# A minibinder along the sheet edge of YlbC

A histidine just beyond two consecutive prolines marks this site on the putative membrane protein YlbC from *Zancudomyces culisetae*. It lies in a helix beside an exposed β-strand, where the starting 67-residue minibinder was modelled.

Target sequence, possibly a single domain: MTLTTTSTVLQTRTVTTTSGGNGNSSSSSSSSSSSSSSSSSSTTNTGSTLPTLANPEKDPYTLNFAQAILNLMNNLRATKGLAPMVIDGNLIKVGYAQSTYQSSIGQMTHSNSNYPGLFERFAASGVTYCSGIAENVAWGTSDPTAVFNLWKNSPPHLASMMGNYSKMGVAIYNKYSSQAFCR

Starting binder: EFEQRVELPDDDDDDDDDDDDFVYGGLKASLAVYRFEGGRWKKYRARYTTEEDDDGNRTADVRYTPV

Predicted complex (target, then binder):
Amino acid sequence: MTLTTTSTVLQTRTVTTTSGGNGNSSSSSSSSSSSSSSSSSSTTNTGSTLPTLANPEKDPYTLNFAQAILNLMNNLRATKGLAPMVIDGNLIKVGYAQSTYQSSIGQMTHSNSNYPGLFERFAASGVTYCSGIAENVAWGTSDPTAVFNLWKNSPPHLASMMGNYSKMGVAIYNKYSSQAFCR
Amino acid sequence: EFEQRVELPDDDDDDDDDDDDFVYGGLKASLAVYRFEGGRWKKYRARYTTEEDDDGNRTADVRYTPV
């Protein structure tokens, strides 16, 4: 049996929110239709219901999501005698870019029409220093524990999290997640 | 090619109830692996087999082969 854990139901969630969790949430949800926003201008994404972040690796919500998954993963690694990984901000950028891409096409995928392959996509976020890379993707939840458990219960995804990588980054957007590894 | 053996979680993990409201359905996952070898990036296909011993310990052997 090869590689893919597949859910049988694809769902789209519409989020009506004024309760974003980061410091520029009103600007994130406020396209040019929002008056008196205290944050930066909106994005130009016409195919997305959510604005995108310029610096996801500095965003508190993204960092909390990534840290929660890192903690769960490193706890599991410790029980197996494996060294902990560390968060890499460029890998967070990789994960965020792929999460927003997946959201823009409504499809979970490792493909990205802007790049010929995975390593070119990683390099575009500044990840040029690895001798090996891997990526876990997911859709369906914004709960970092649920995302981690999804990957933990899939043998090839678990193998990536228990693998010989030193750095990890992960991000979520519209319930699309992407976890990137570097060694 | 290379291989990796992982210990799988116990099937009776009681903390693995519905972690969020899956009002809209199930979850999906996918994997991609690349290595830089011989001056080139090579894509790998992952395949696995699982084993369970007499004590109920589960493991998977994941074999990565170039595409």

All structures and binding outcomes here were computed rather than measured.

That histidine was the target's His157. The binder's third strand ran past it and past His110, pairing backbone to backbone with the target's sheet from Ser131 to Trp139. Each round introduced substitutions into the parent sequence, the best binder up to that point.

## The pairing strand and the acidic loop

Round 1 made D13H/S30A. Relative to the parent sequence, predicted affinity was essentially unchanged, and the parent was kept. In the binder's acidic loop, His13 gave up the salt bridge that Asp13 had made to target Lys152. On the pairing strand, Ala30 kept its backbone hydrogen bonds to target His110 and His157, but lost the serine's other hydrogen bond to His110 and its pairing with Val137. The binder shifted, yet these losses appeared tolerable.

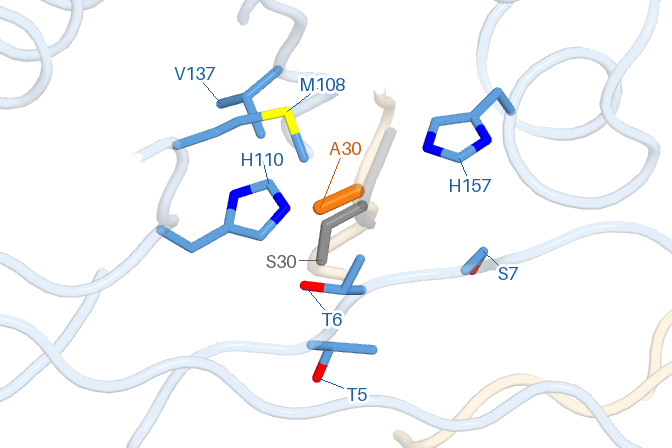
S30A near target His110, Val137 and His157, with the old side chain gray, the new one orange and target residues blue. Each close-up shows one of several predicted models, with close polar atoms joined by dashes; the discussion ignores those that don't recur across predictions.

Round 2 made D12W/L31T. Judged against the parent, the modelled hold on the target was far firmer, and both substitutions were carried forward. Asp12 had lacked a stable partner, whereas Trp12 lay against target Asn153 and Pro155 and hydrogen-bonded to the Asn153 backbone. Thr31 kept leucine's contacts with target Pro156 and His157 while adding hydrogen bonds to Asn136, the Glu135 backbone and His157.

As the binder moved, its Phe22 met target Leu150, Asn153 and Ser154, although Ser30 and Ala32 lost some packing. An indole ring suits a proline surface, and a small hydroxyl-bearing side chain suits a polar niche. Both may have helped, but neither was tested alone.

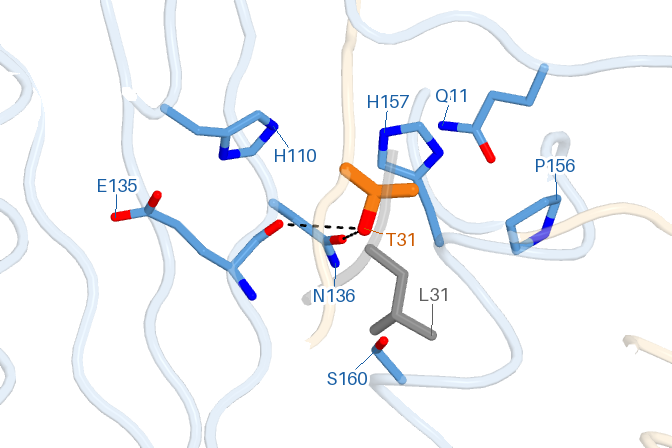
L31T among target Glu135, Asn136, Pro156 and His157.

In round 3, the A32S/T50I variant was predicted to bind far worse and was discarded. Ser32 preserved alanine's pairing with target Glu135 and added a backbone hydrogen bond to His110. On the fourth strand, Ile50 grazed target Pro155, where threonine had made no lasting contact. Elsewhere, binder Trp41 parted from target Leu118, a loss that may have outweighed the additions.

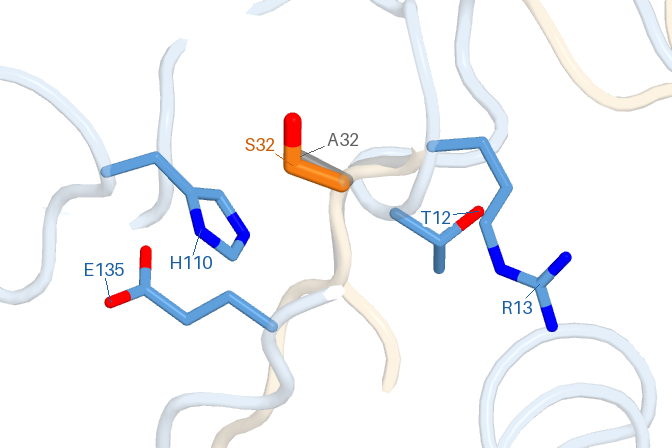
A32S beside target His110 and Glu135.

## The outer positions of the fourth strand

Round 4 tested R47W/E51D, whose computed affinity was much lower, so the parent stood. Neither position touched the target consistently, before or after, and the contacts did not explain the result.

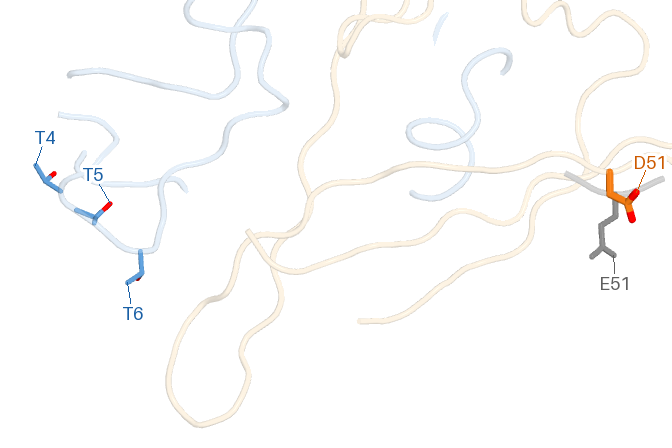
E51D with target Thr4, Thr5 and Thr6.

When R45V/E52D was applied in round 5, binding was expected to weaken sharply, and the pair was dropped. Neither original residue had a regular partner. Val45 reached Thr8 in the target's threonine-rich N-terminal segment, while Asp52 remained free. The binder shifted, and its Glu7 no longer rested against target Lys80, so the new contact may have been a poor exchange.

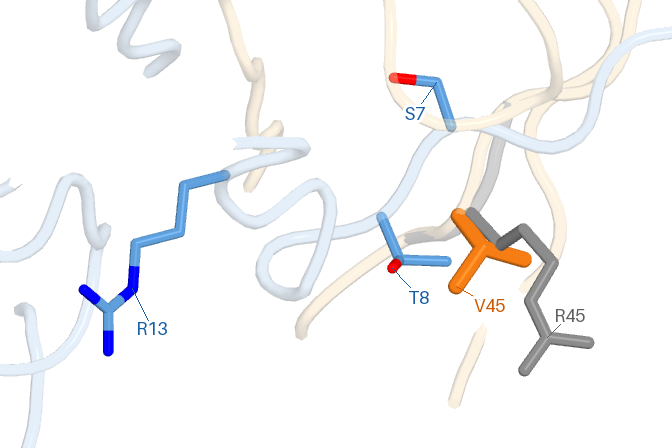
R45V near target Ser7, Thr8 and Arg13.

## Side chains facing the sheet and helices

Round 6 introduced Y34K/Y44L. Predicted affinity fell greatly, and the variant was rejected. Tyr34 had paired with the backbone of target Ile133 and covered Leu118 and Ile133, while Tyr44 had no persistent contact. The variant could not be placed reliably on the target. A charged lysine would be a poor cover for those hydrophobic residues, although Y44L might also have disturbed the binder's fold.

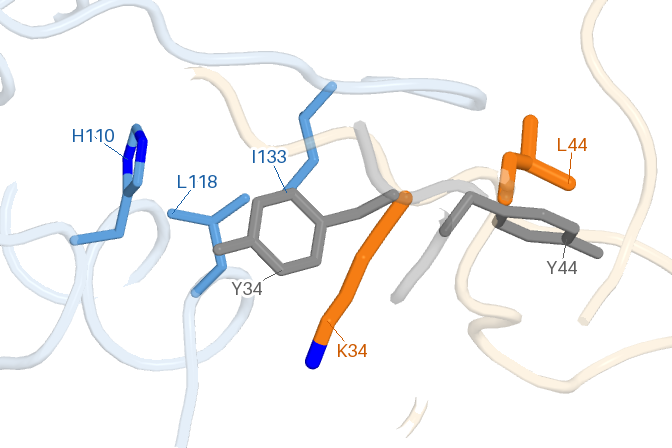
Y34K/Y44L with target His110, Leu118 and Ile133.

With Q4F/D54W in round 7, the modelled hold was far looser, and the parent was retained. Gln4, on the first strand, had touched target Ala159 and hydrogen-bonded to its backbone, while loop residue Asp54 had no fixed partner. No dependable complex emerged. Phenylalanine cannot supply that side-chain hydrogen bond, but a contribution from Trp54 could not be excluded.

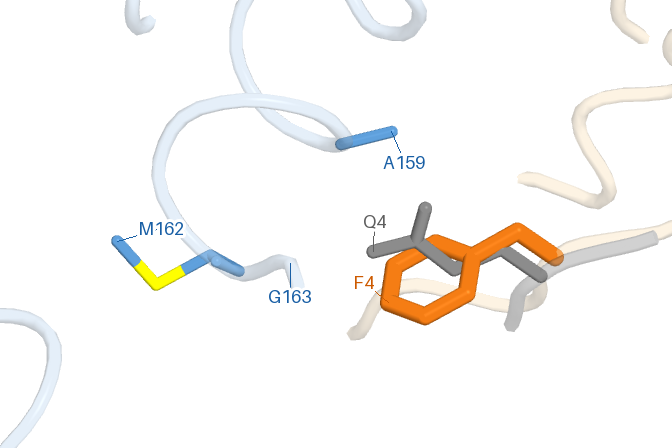
Q4F near target Ala159, Met162 and Gly163.

The L27F/A29W variant of round 8 was predicted to bind much worse and was set aside. Leu27 had fitted against target Gly140, Thr141 and Leu150, and Ala29 against Leu150 and His157. The variant's placement was uncertain. Alternate residues of a strand point the same way, so the two rings probably crowded a space suited to smaller groups.

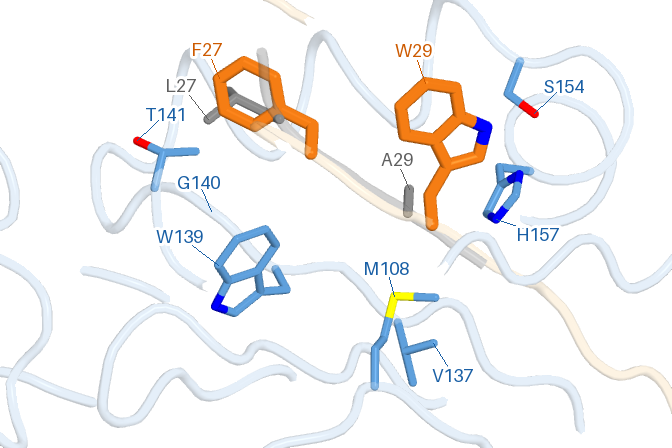
L27F/A29W near target Trp139, Gly140, Thr141 and His157.

## The fourth strand and its surroundings

Round 9 made T50V alone. Computed affinity was higher, and Val50 entered the parent sequence. Threonine had no stable contact, and valine only brushed target Val9, too little to explain the gain. Replacing a hydroxyl with a methyl group at nearly constant size may have suited the strand. Hydrophobicity was no guarantee, however, since the larger isoleucine had fared badly alongside A32S.

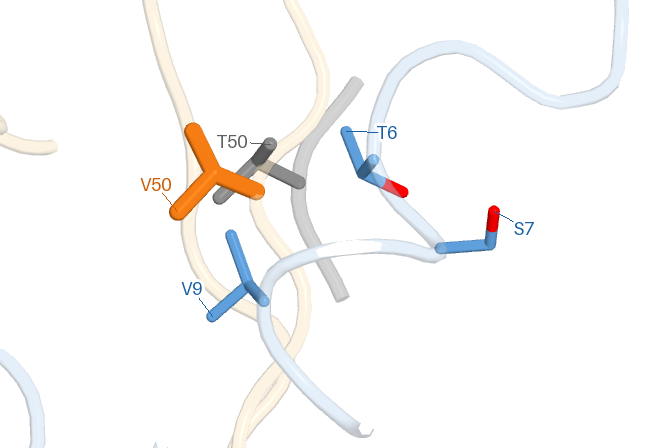
T50V with target Thr6, Ser7 and Val9.

With A46K in round 10, binding was expected to weaken greatly, and alanine was kept. Like Ala46, Lys46 touched target Pro156, and it added hydrogen bonds to that residue's backbone and to Ser160. However, the binder moved, and its Arg35 lost a hydrogen bond to target Tyr165. Accommodating a long, charged side chain probably cost more than the new bonds returned.

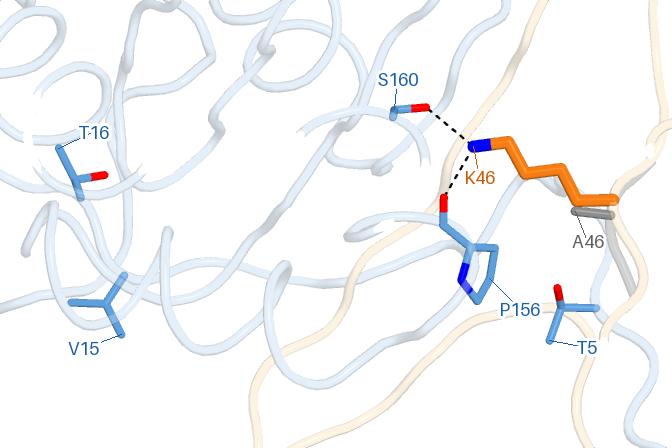
A46K beside target Pro156 and Ser160.

Round 11 tested D20N in the acidic loop. Predicted affinity was much reduced, and the substitution was not adopted. Asp20 had no regular partner, while Asn20 skimmed target Thr6, Ser7 and Thr8. The binder shifted and its Trp41 again left target Leu118, suggesting an indirect effect of removing the charge.

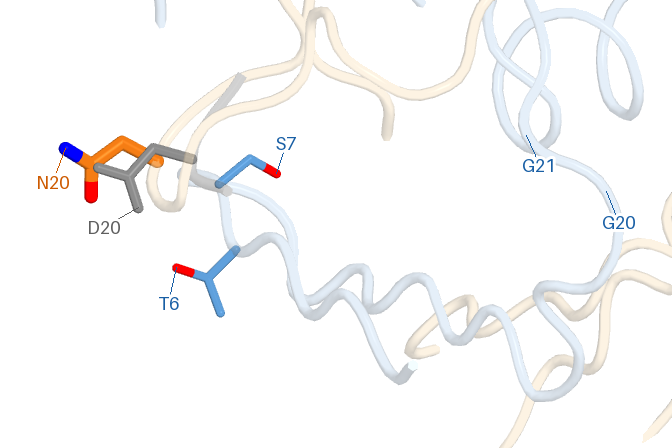
D20N near target Thr6, Ser7, Gly20 and Gly21.

In round 12, W41V/A60L had a far looser modelled hold and was discarded. Trp41 had spanned target Leu118 and the stretch from Cys130 to Ile133, whereas Val41 reached only Phe119. On the fifth strand, Leu60 touched target Pro155, as alanine had.

The displaced binder gained bonds from Asp11 and Trp12 to target Lys152, and a contact from Tyr34 to Phe119. It lost the Trp12 hydrogen bond to Asn153, the Leu8 contact with Pro155 and the Ala46 contact with Pro156. Removing the broad indole was a plausible cause, although the bulkier Leu60 could have contributed.

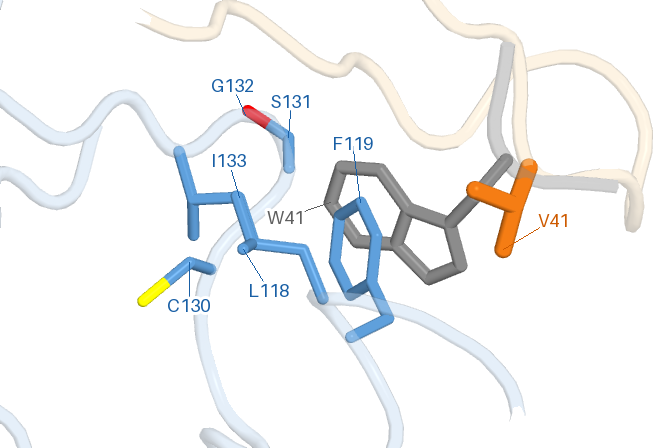
W41V with target Leu118, Phe119 and Cys130 through Ile133.

## Around the rim of the interface

The V6Y variant of round 13 was predicted to bind far worse, so valine stayed. On the first strand, Val6 had nestled against Leu158, Ala159 and Met162 of the target helix. With tyrosine, no trustworthy arrangement was found, probably because the ring was too large for that hydrophobic patch.

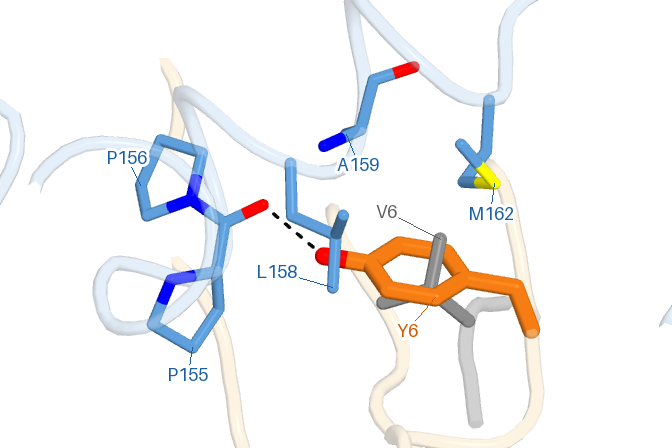
V6Y near target Leu158, Ala159 and Met162.

Round 14 made E51Q, whose computed affinity was much lower, and the parent stood. Neither side chain held the target steadily. The binder shifted, bringing its Arg35 against target Tyr165 and separating its Trp41 from Leu118. Together with the earlier R47W/E51D result, this hinted at an indirect need for both glutamate's charge and its length.

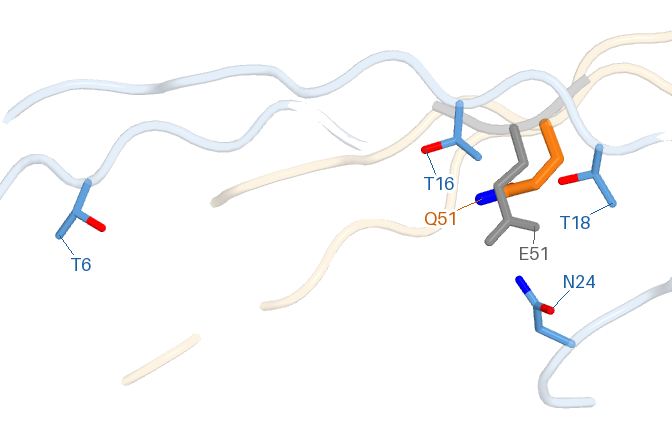
E51Q with target Thr6, Thr16, Thr18 and Asn24.

When D15Q/K28R was applied in round 15, binding was expected to strengthen, and both substitutions were kept. Gln15, like the loop aspartate it replaced, had no stable partner. Arg28 preserved lysine's contact with target Met108 and its backbone pairing with Trp139. These unchanged contacts did not explain the gain or assign it to either substitution.

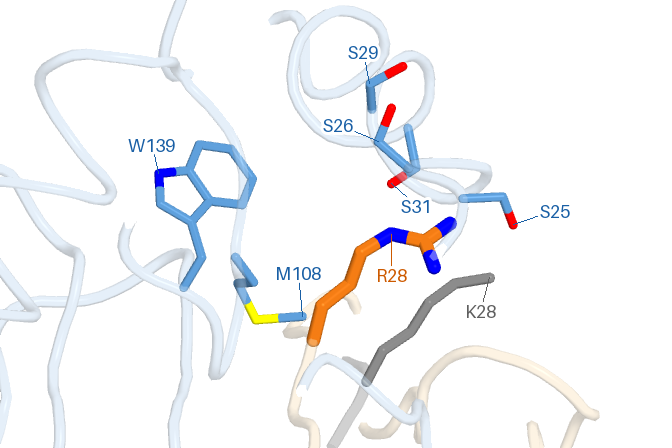
K28R beside target Met108 and Trp139.

## What the site favors

The best design overall carried D12W/D15Q/K28R/L31T/T50V. It had a confidently modelled interface and was predicted to bind far better than the starting binder.

Final binder: EFEQRVELPDDWDDQDDDDDDFVYGGLRASTAVYRFEGGRWKKYRARYTVEEDDDGNRTADVRYTPV

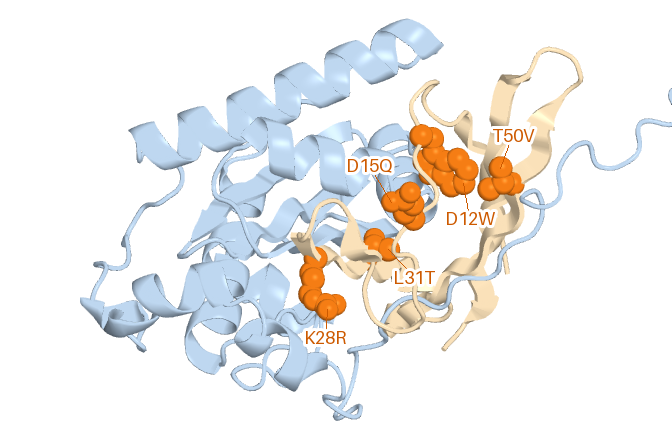
The final complex, with the target pale blue, the binder pale orange and side chains that differ from the start as orange spheres.

The predictions favored a binder whose strand from residue 28 to 36 paired with the target's sheet edge. Along it, they favored Leu27 and a small Ala29 against target Leu150, Arg28 beside Met108, and a small polar Thr31 near Asn136 and His157. Position 30 tolerated serine or alanine.

Aromatic side chains suited the broad surfaces, with binder Tyr34 and Trp41 over target Leu118 and Ile133, and Trp12 against Asn153 and Pro155. Compact Val6 and Ala46 suited the target helix, with Gln4 supplying a hydrogen bond to Ala159. Valine was preferred at position 50, although it scarcely met the target. Several of these preferences rested on paired substitutions and remained inferences.

The predictions argued against bulky groups at the close-fitting positions, lysine at 34 or 46, and changes that drew Trp41 away from target Leu118. They also favored leaving Asp20 and Glu51 alone, since even conservative replacements at these seemingly peripheral positions greatly weakened modelled binding.